The target is a protein from Lachnobacterium bovis containing a Phage-Barnase-EndoU-ColicinE5/D-RelE like nuclease 3 domain; the sequence considered here may represent just one domain of it.

Target sequence: MAKHFAETGLSEKYIDEVIDGIENPKEIYSTKDRHGAVSRCYFTDYLNPKDSKEKLCIFARNDIITAYHMDKSKIKRLQKGGRFIWKK

The binding site spans an isoleucine-rich helical face and neighbouring strands and loops, where hydrophobic and charged side chains lie close together. The binder is a helical minibinder of 94 residues.

Starting sequence: MILELAREIRAALRGMSPAGFERFRRTFNRLARRVDDPESIRRVDVAYLRALRARRANRASGDPRPSPDLRRSYRRFRRLALALAMREIAREPF

In silico complex, binder last:
Amino acid sequence: MAKHFAETGLSEKYIDEVIDGIENPKEIYSTKDRHGAVSRCYFTDYLNPKDSKEKLCIFARNDIITAYHMDKSKIKRLQKGGRFIWKK
Amino acid sequence: MILELAREIRAALRGMSPAGFERFRRTFNRLARRVDDPESIRRVDVAYLRALRARRANRASGDPRPSPDLRRSYRRFRRLALALAMREIAREPF
Repeated sequence: MAKHFAETGLSEKYIDEVIDGIENPKEIYSTKDRHGAVSRCYFTDYLNPKDSKEKLCIFARNDIITAYHMDKSKIKRLQKGGRFIWKK
Repeated sequence: MILELAREIRAALRGMSPAGFERFRRTFNRLARRVDDPESIRRVDVAYLRALRARRANRASGDPRPSPDLRRSYRRFRRLALALAMREIAREPF
């Protein structure tokens, strides 16, 4: 189950993890939505405090930066549908 | 087209306004689609978020004057964003 928040609603706790996750990501992928808009996806090892099976994933899209907590199977699906850019 | 995007970014970053930050983000994502340099894009994303965080802290402090942290983070963010935009203008033909 993915957790979502918009950059305008980011708590101080999440914004620090988002900044660090973009600065020090584990992997970066590029994806396109069905309208062709490109998103940069930054994957991290930060765990969801409410569900340790989920990790923080950051999306820089259009005019927002958003983040979700995603489980392993959803991350794999997203990565398979995207383009690999970089890995630590 | 790149020149137009760079002009929009420069205009959006003329000040530290919330509307300017939002306009920058929209325009920068359009520029980022054409740039094959994910490292530079990532650095701009980080600088943008650091400036946004500093602005939120400054607003919460109640002081109408920009703090030293906000001035530093905004200056770095603007410098990186404009440098990337101007580099892409020099690379593209008219």

All structures and binding outcomes described here are predicted computationally rather than measured. Each mutant is compared with the parent sequence, meaning the best design up to that point, and all replacements are in the binder.

## Asp45→Ile

The net result of Asp45→Ile is much poorer predicted binding. In the parent sequence, Asp45 on helix 3 forms a salt bridge with target Arg40, hydrogen-bonds to target Tyr42 and rests against target Ile22. Isoleucine can make neither polar interaction, which may explain why the mutant cannot be placed reliably on the target.

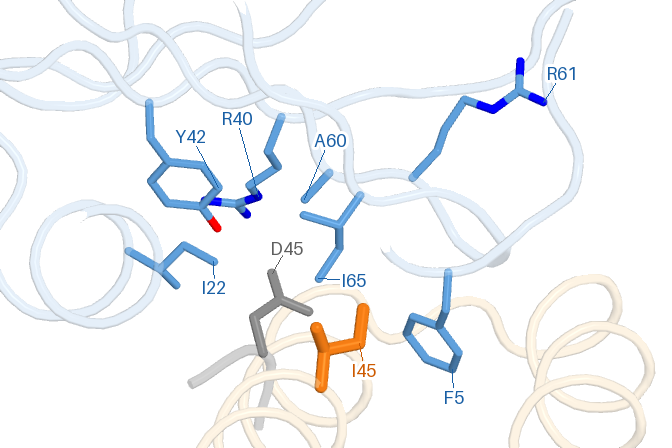
Asp45→Ile, with the old side chain in gray, the new one in orange and target residues, including Ile22, Arg40 and Tyr42, in blue. Here and below, any dashes link polar atoms that lie close in one sampled model; the text goes by what most predictions agree on, which may be fewer bonds.

## Ser17→Asn, Asp45→Glu and Asn58→Gln

In short, combining Ser17→Asn, Asp45→Glu and Asn58→Gln is expected to worsen binding greatly. No dependable complex emerges. Neither Ser17, in a binder loop, nor Asn58, on helix 3, contacts the target steadily, so suspicion falls on position 45. Glutamate keeps the charge but may reach too far for target Arg40 and Tyr42, although its effect is not isolated.

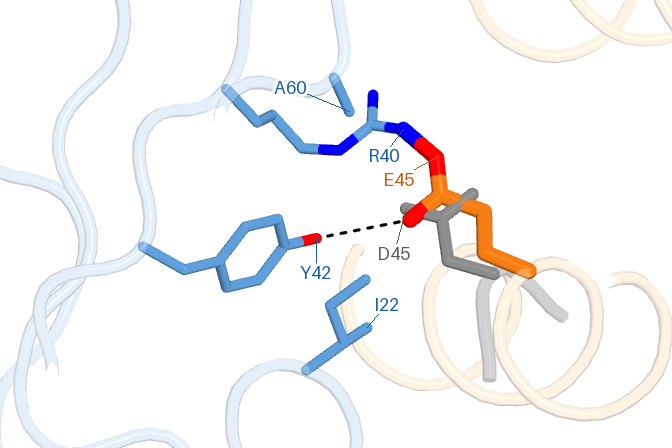
Asp45→Glu beside target Ile22, Arg40, Tyr42 and Ala60.

## Asp45→Trp

Asp45→Trp sharply lowers predicted affinity. The binder's position becomes uncertain, plausibly because a bulky indole both crowds the site and leaves target Arg40 without its acidic partner.

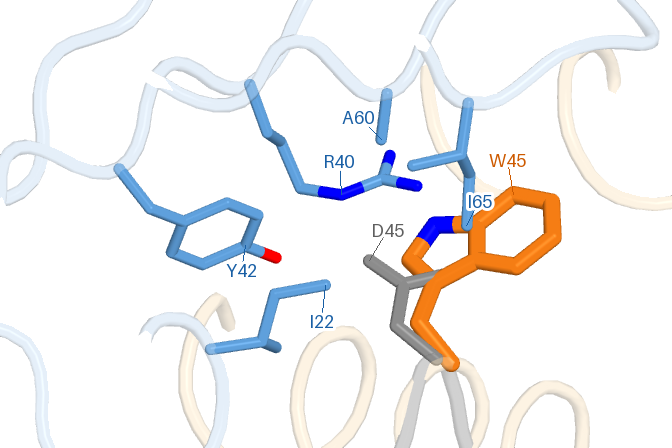
Asp45→Trp, superimposed on the parent pose, with target Ile22, Arg40 and Tyr42.

## Arg25→Lys

For Arg25→Lys, the computed consequence for complex formation is a loss. Arg25, on binder helix 2, lies against target Asp63 and Ile65 despite the nearby positive charge of target Arg40. Lysine preserves the charge yet yields no reliable binding arrangement, suggesting that the reach or flat guanidinium group of arginine matters.

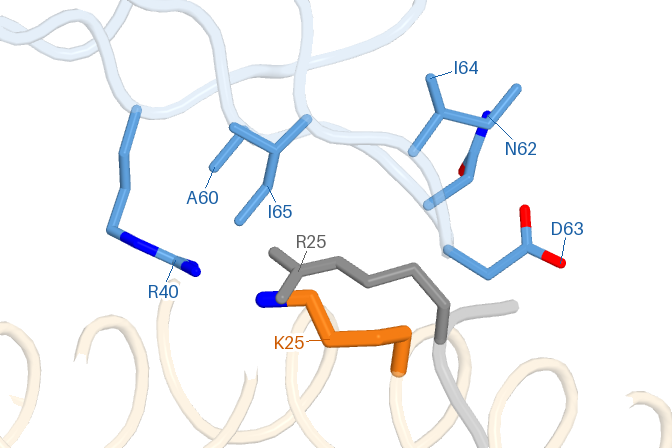
Arg25→Lys near target Arg40, Asp63 and Ile65.

## Asp45→Tyr

Asp45→Tyr amounts to far poorer modelled binding, with no well-defined complex. Tyrosine can hydrogen-bond, but its hydroxyl is uncharged and far from the backbone, so it probably cannot reproduce the link that aspartate makes to target Arg40 and Tyr42.

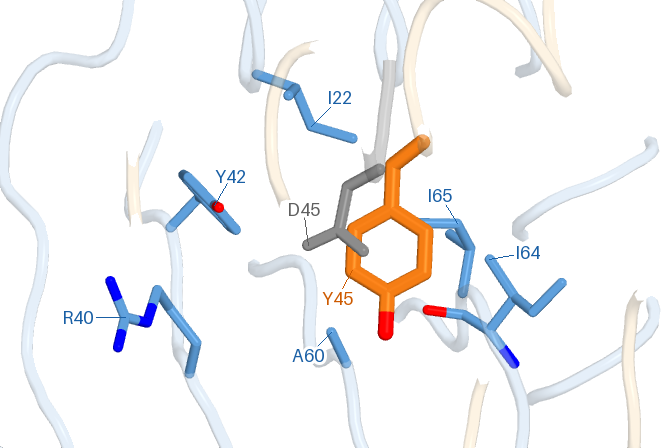
Asp45→Tyr among target Ile22, Arg40, Tyr42 and Ile65.

## Glu22→Arg

Put briefly, Glu22→Arg is predicted to give much better binding. Glu22 on binder helix 2 has no persistent target contact, and arginine only grazes target Asp63. Elsewhere, binder Pro38, Asp45 and Leu52 gain packing against target Trp86, Tyr42 and Ile15, respectively, while binder Asn29 loses its packing against target Asn62. So light a direct contact hardly explains the improvement, but reversing the charge near an aspartate may steady the whole interface. Arg22 is carried forward.

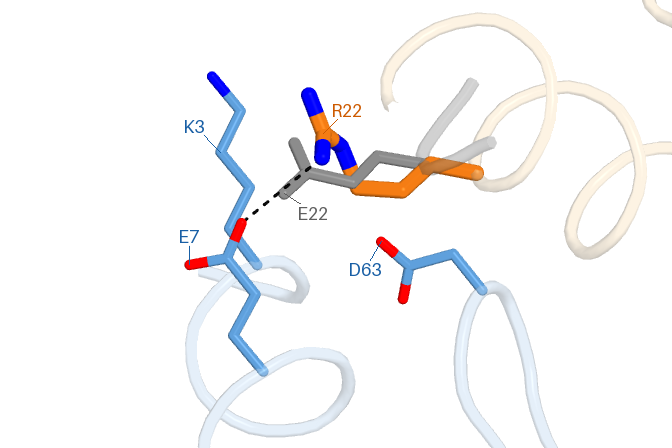
Glu22→Arg with target Lys3, Glu7 and Asp63.

## Arg42→Tyr

The effect of Arg42→Tyr is a steep fall in computed affinity. Binder Arg42, on helix 3, hydrogen-bonds to the backbone of target Ile22 and Glu23 and lies along target Ile22, Pro25 and Tyr42. The mutant has no trustworthy placement; a rigid ring presumably cannot substitute for a flexible chain tipped with hydrogen-bond donors.

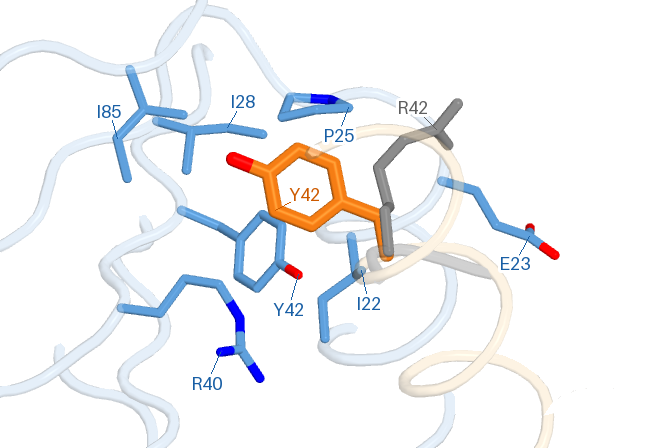
Arg42→Tyr, superimposed on the parent pose, with target Ile22, Glu23, Pro25 and Tyr42.

## Arg33→Glu

Arg33→Glu brings a predicted gain in complex formation. Both side chains at this helix 2 position rest against target Val38. Binder Glu39 gains a hydrogen bond to target Trp86, and binder Arg25 and Asn29 gain packing against target Ile64 and Ala60, respectively, although Asn29 loses its hydrogen bond to target Arg40. The unchanged local contact leaves the gain unexplained, though an acid may better suit the basic residues of the target's strands. Glu33 joins Arg22 in the parent sequence.

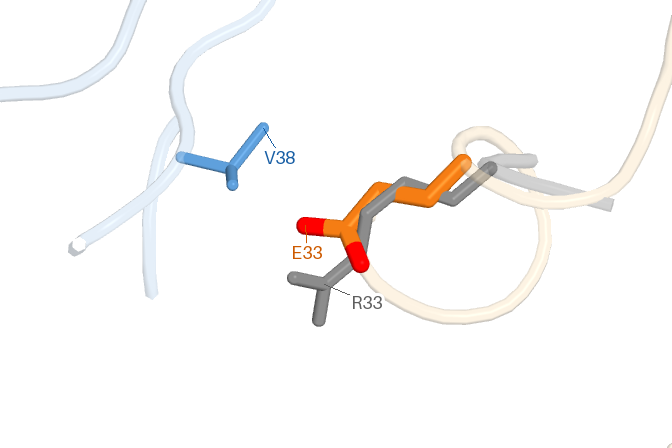
Arg33→Glu next to target Val38.

## Arg25→Trp, Phe28→Glu and Asn29→Thr

Taken together, Arg25→Trp, Phe28→Glu and Asn29→Thr give much poorer predicted binding. On helix 2 of the parent sequence, Arg25 and Asn29 engage the target segment from Ala60 to Ile65, while Phe28 brushes target Arg40. None of the new residues keeps a stable contact. The binder shifts, and although its Arg26 and Arg56 find new hydrogen bonds to the target backbone, it loses its contacts with target Trp86 and the salt bridge from Asp45 to target Arg40. No single replacement can be blamed.

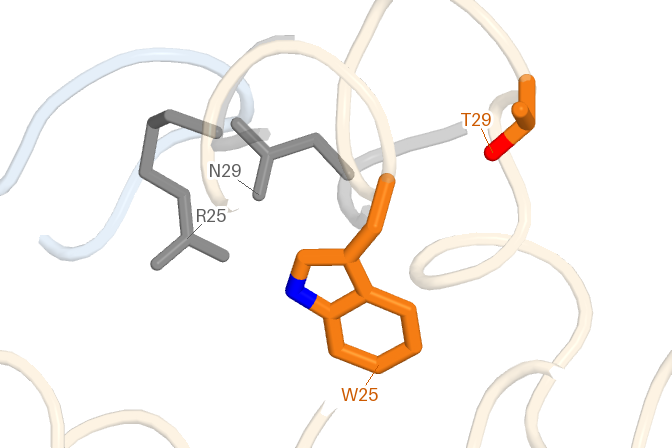
Arg25→Trp and Asn29→Thr, with the parent binder superimposed on the new pose and no target residue near enough to draw.

## Asp45→Gly

In brief, Asp45→Gly is expected to make binding far worse, and the complex is left undefined. Glycine cannot crowd the site, so excess bulk alone does not account for the results at this position. A more consistent inference is that target Arg40 and Tyr42 require a precisely placed carboxylate; glycine may also weaken the helix.

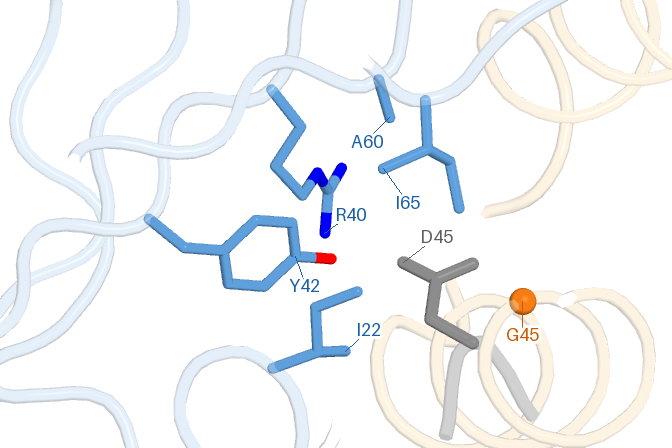
Asp45→Gly with target Ile22, Arg40 and Tyr42.

## Asn29→Asp

Asn29→Asp lowers the modelled affinity. Binder Asn29 sits against target Ala60 and Arg61 and hydrogen-bonds to the backbone of target Arg61 and Asn62. Aspartate exchanges these contacts for a salt bridge with target Arg40, while binder Arg26 and Glu39 lose contacts with target Asn62 and Trp86, respectively. An amide able to donate hydrogen bonds appears more useful here than another ion pair.

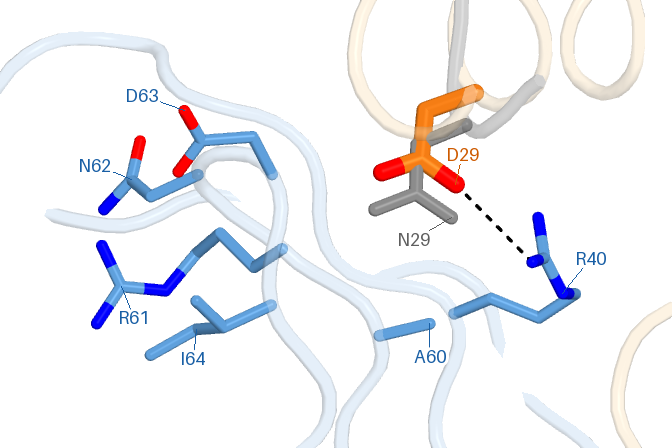
Asn29→Asp near target Arg40, Ala60, Arg61 and Asn62.

## Ile41→Glu

The predicted consequence of Ile41→Glu is a large loss in complex formation. Ile41, on binder helix 3, leans against target Arg40. Glutamate keeps that contact and adds a salt bridge, but binder Arg26 and Asn29 lose packing along target Ala60 to Asn62. The cost of burying another charge beside an arginine already paired with binder Asp45 may outweigh the new interaction.

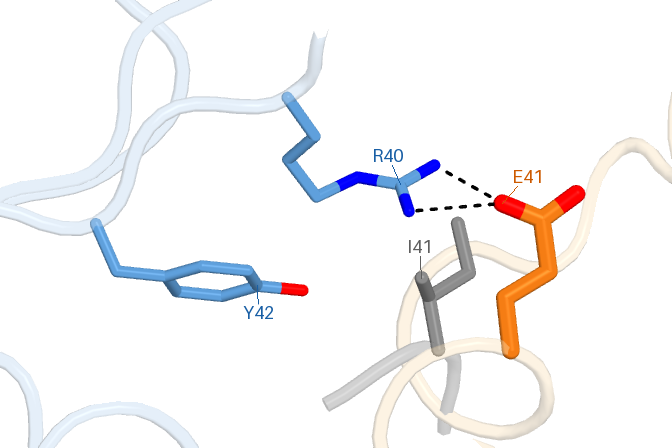
Ile41→Glu beside target Arg40 and Tyr42.

## Asn29→Thr, Asp45→Arg and Arg53→Asn

The overall result of Asn29→Thr, Asp45→Arg and Arg53→Asn is far poorer computed binding, without a credible docked arrangement. The mutant removes the binder's amide at position 29 and its helix 3 Arg53, which covers target Ile15 and Ile19 and pairs with target Asp16. It also replaces the acidic partner of target Arg40 with a like charge. Earlier mutants make position 45 the likeliest cause, but the effects are not separated.

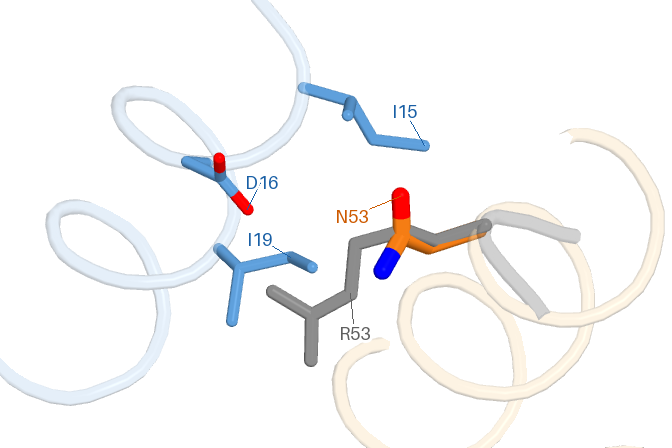
Arg53→Asn, superimposed on the parent pose, with target Ile15, Asp16 and Ile19.

## Arg53→Thr

In essence, Arg53→Thr is predicted to leave binding about the same. Threonine only skims target Ile15, giving up the packing against target Ile19 and the salt bridge with target Asp16, while binder helix 2 rearranges its contacts. The lost interactions seem either dispensable or compensated. The parent sequence is retained.

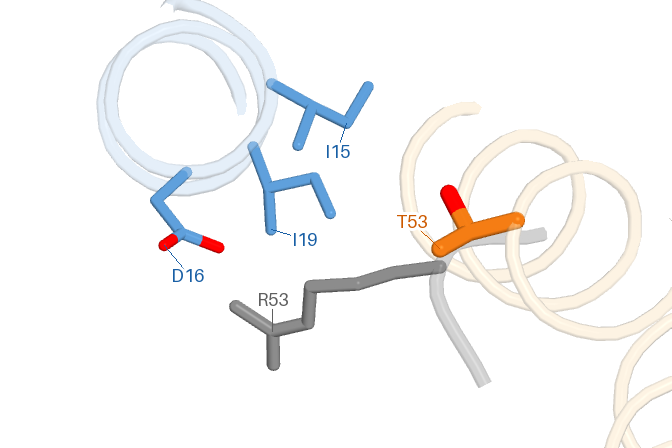
Arg53→Thr facing target Ile15, Asp16 and Ile19.

## Arg56→Ser

Arg56→Ser keeps the expected affinity roughly unchanged. Arg56 on binder helix 3 touches target Leu10 and hydrogen-bonds to its backbone, whereas serine makes no lasting contact. Binder Arg25 meanwhile gains hydrogen bonds to the backbone of target Ala60 and Arg61 but loses packing against target Asp63 and Ile64. Position 56 appears to contribute little, and the replacement is not adopted.

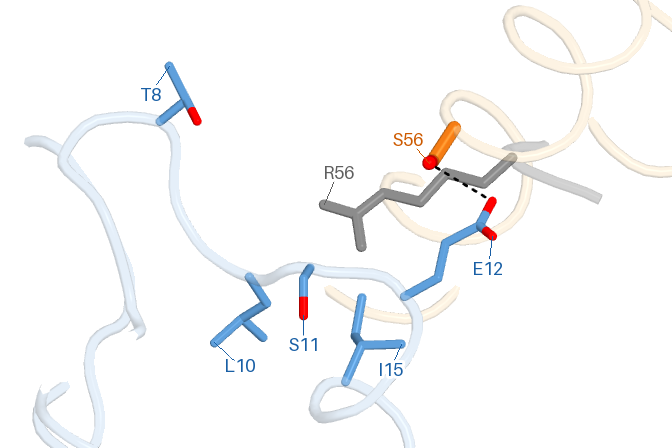
Arg56→Ser near target Leu10, Glu12 and Ile15.

## Ile41→Val, Arg53→Asp and Arg56→Phe

For Ile41→Val, Arg53→Asp and Arg56→Phe together, the modelled consequence for complex formation is a gain. Valine maintains the packing against target Arg40, aspartate contacts only target Ile15, and phenylalanine has no consistent partner. Binder Asn29 recovers its hydrogen bond to target Arg40, and binder Arg25 trades contacts with target Asp63 and Ile64 for Arg61 and Asn62. Similar rearrangements accompany the neutral mutants, so the contacts do not clearly explain the gain, and no replacement can take sole credit. All three are kept.

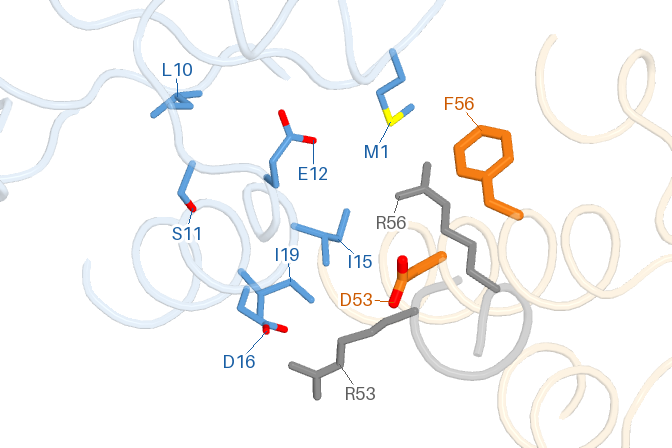
Arg56→Phe and Arg53→Asp with target Leu10, Ile15, Asp16 and Ile19.

## The resulting design and the preferences of the site

The best design carries Glu22→Arg, Arg33→Glu, Ile41→Val, Arg53→Asp and Arg56→Phe. It is predicted to bind far better than the starting sequence, and its interface is modelled with confidence.

Final sequence: MILELAREIRAALRGMSPAGFRRFRRTFNRLAERVDDPESVRRVDVAYLRALDARFANRASGDPRPSPDLRRSYRRFRRLALALAMREIAREPF

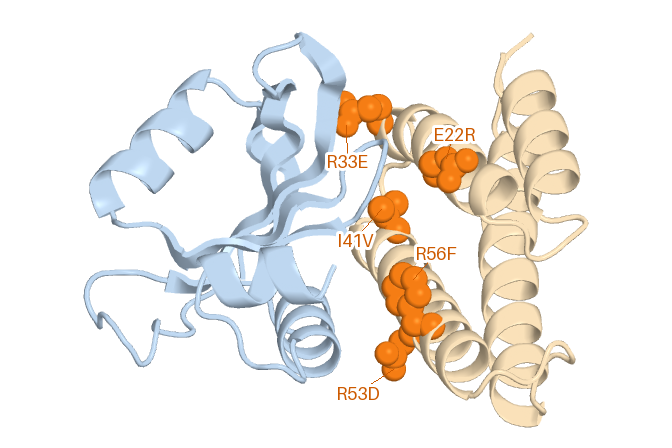
The final complex, with the target in pale blue, the binder in pale orange and side chains that differ from the start as orange spheres.

On binder helix 3, the predictions favor aspartate at position 45, where a short carboxylate engages target Arg40 and Tyr42, together with arginine at 42 to reach the target backbone and an aliphatic residue at 41. Around these, binder Val46, Tyr48 and Leu49 cover target Ile19, Ile22 and Ile65, binder Pro38 meets target Ile85 and Trp86, and binder Arg50 pairs with target Glu23, although these positions are untested. Positions 53 and 56 appear tolerant.

On binder helix 2, the predictions favor arginine at 22 and 25, asparagine at 29 for hydrogen bonds to the target backbone, and glutamate at 33, which in the final model hydrogen-bonds to target Ser30 and pairs with target Arg83. They argue against replacing Asp45, putting tyrosine at 42 or lysine at 25, and adding acids at 29 or 41, where a new salt bridge to target Arg40 comes with weaker predicted binding.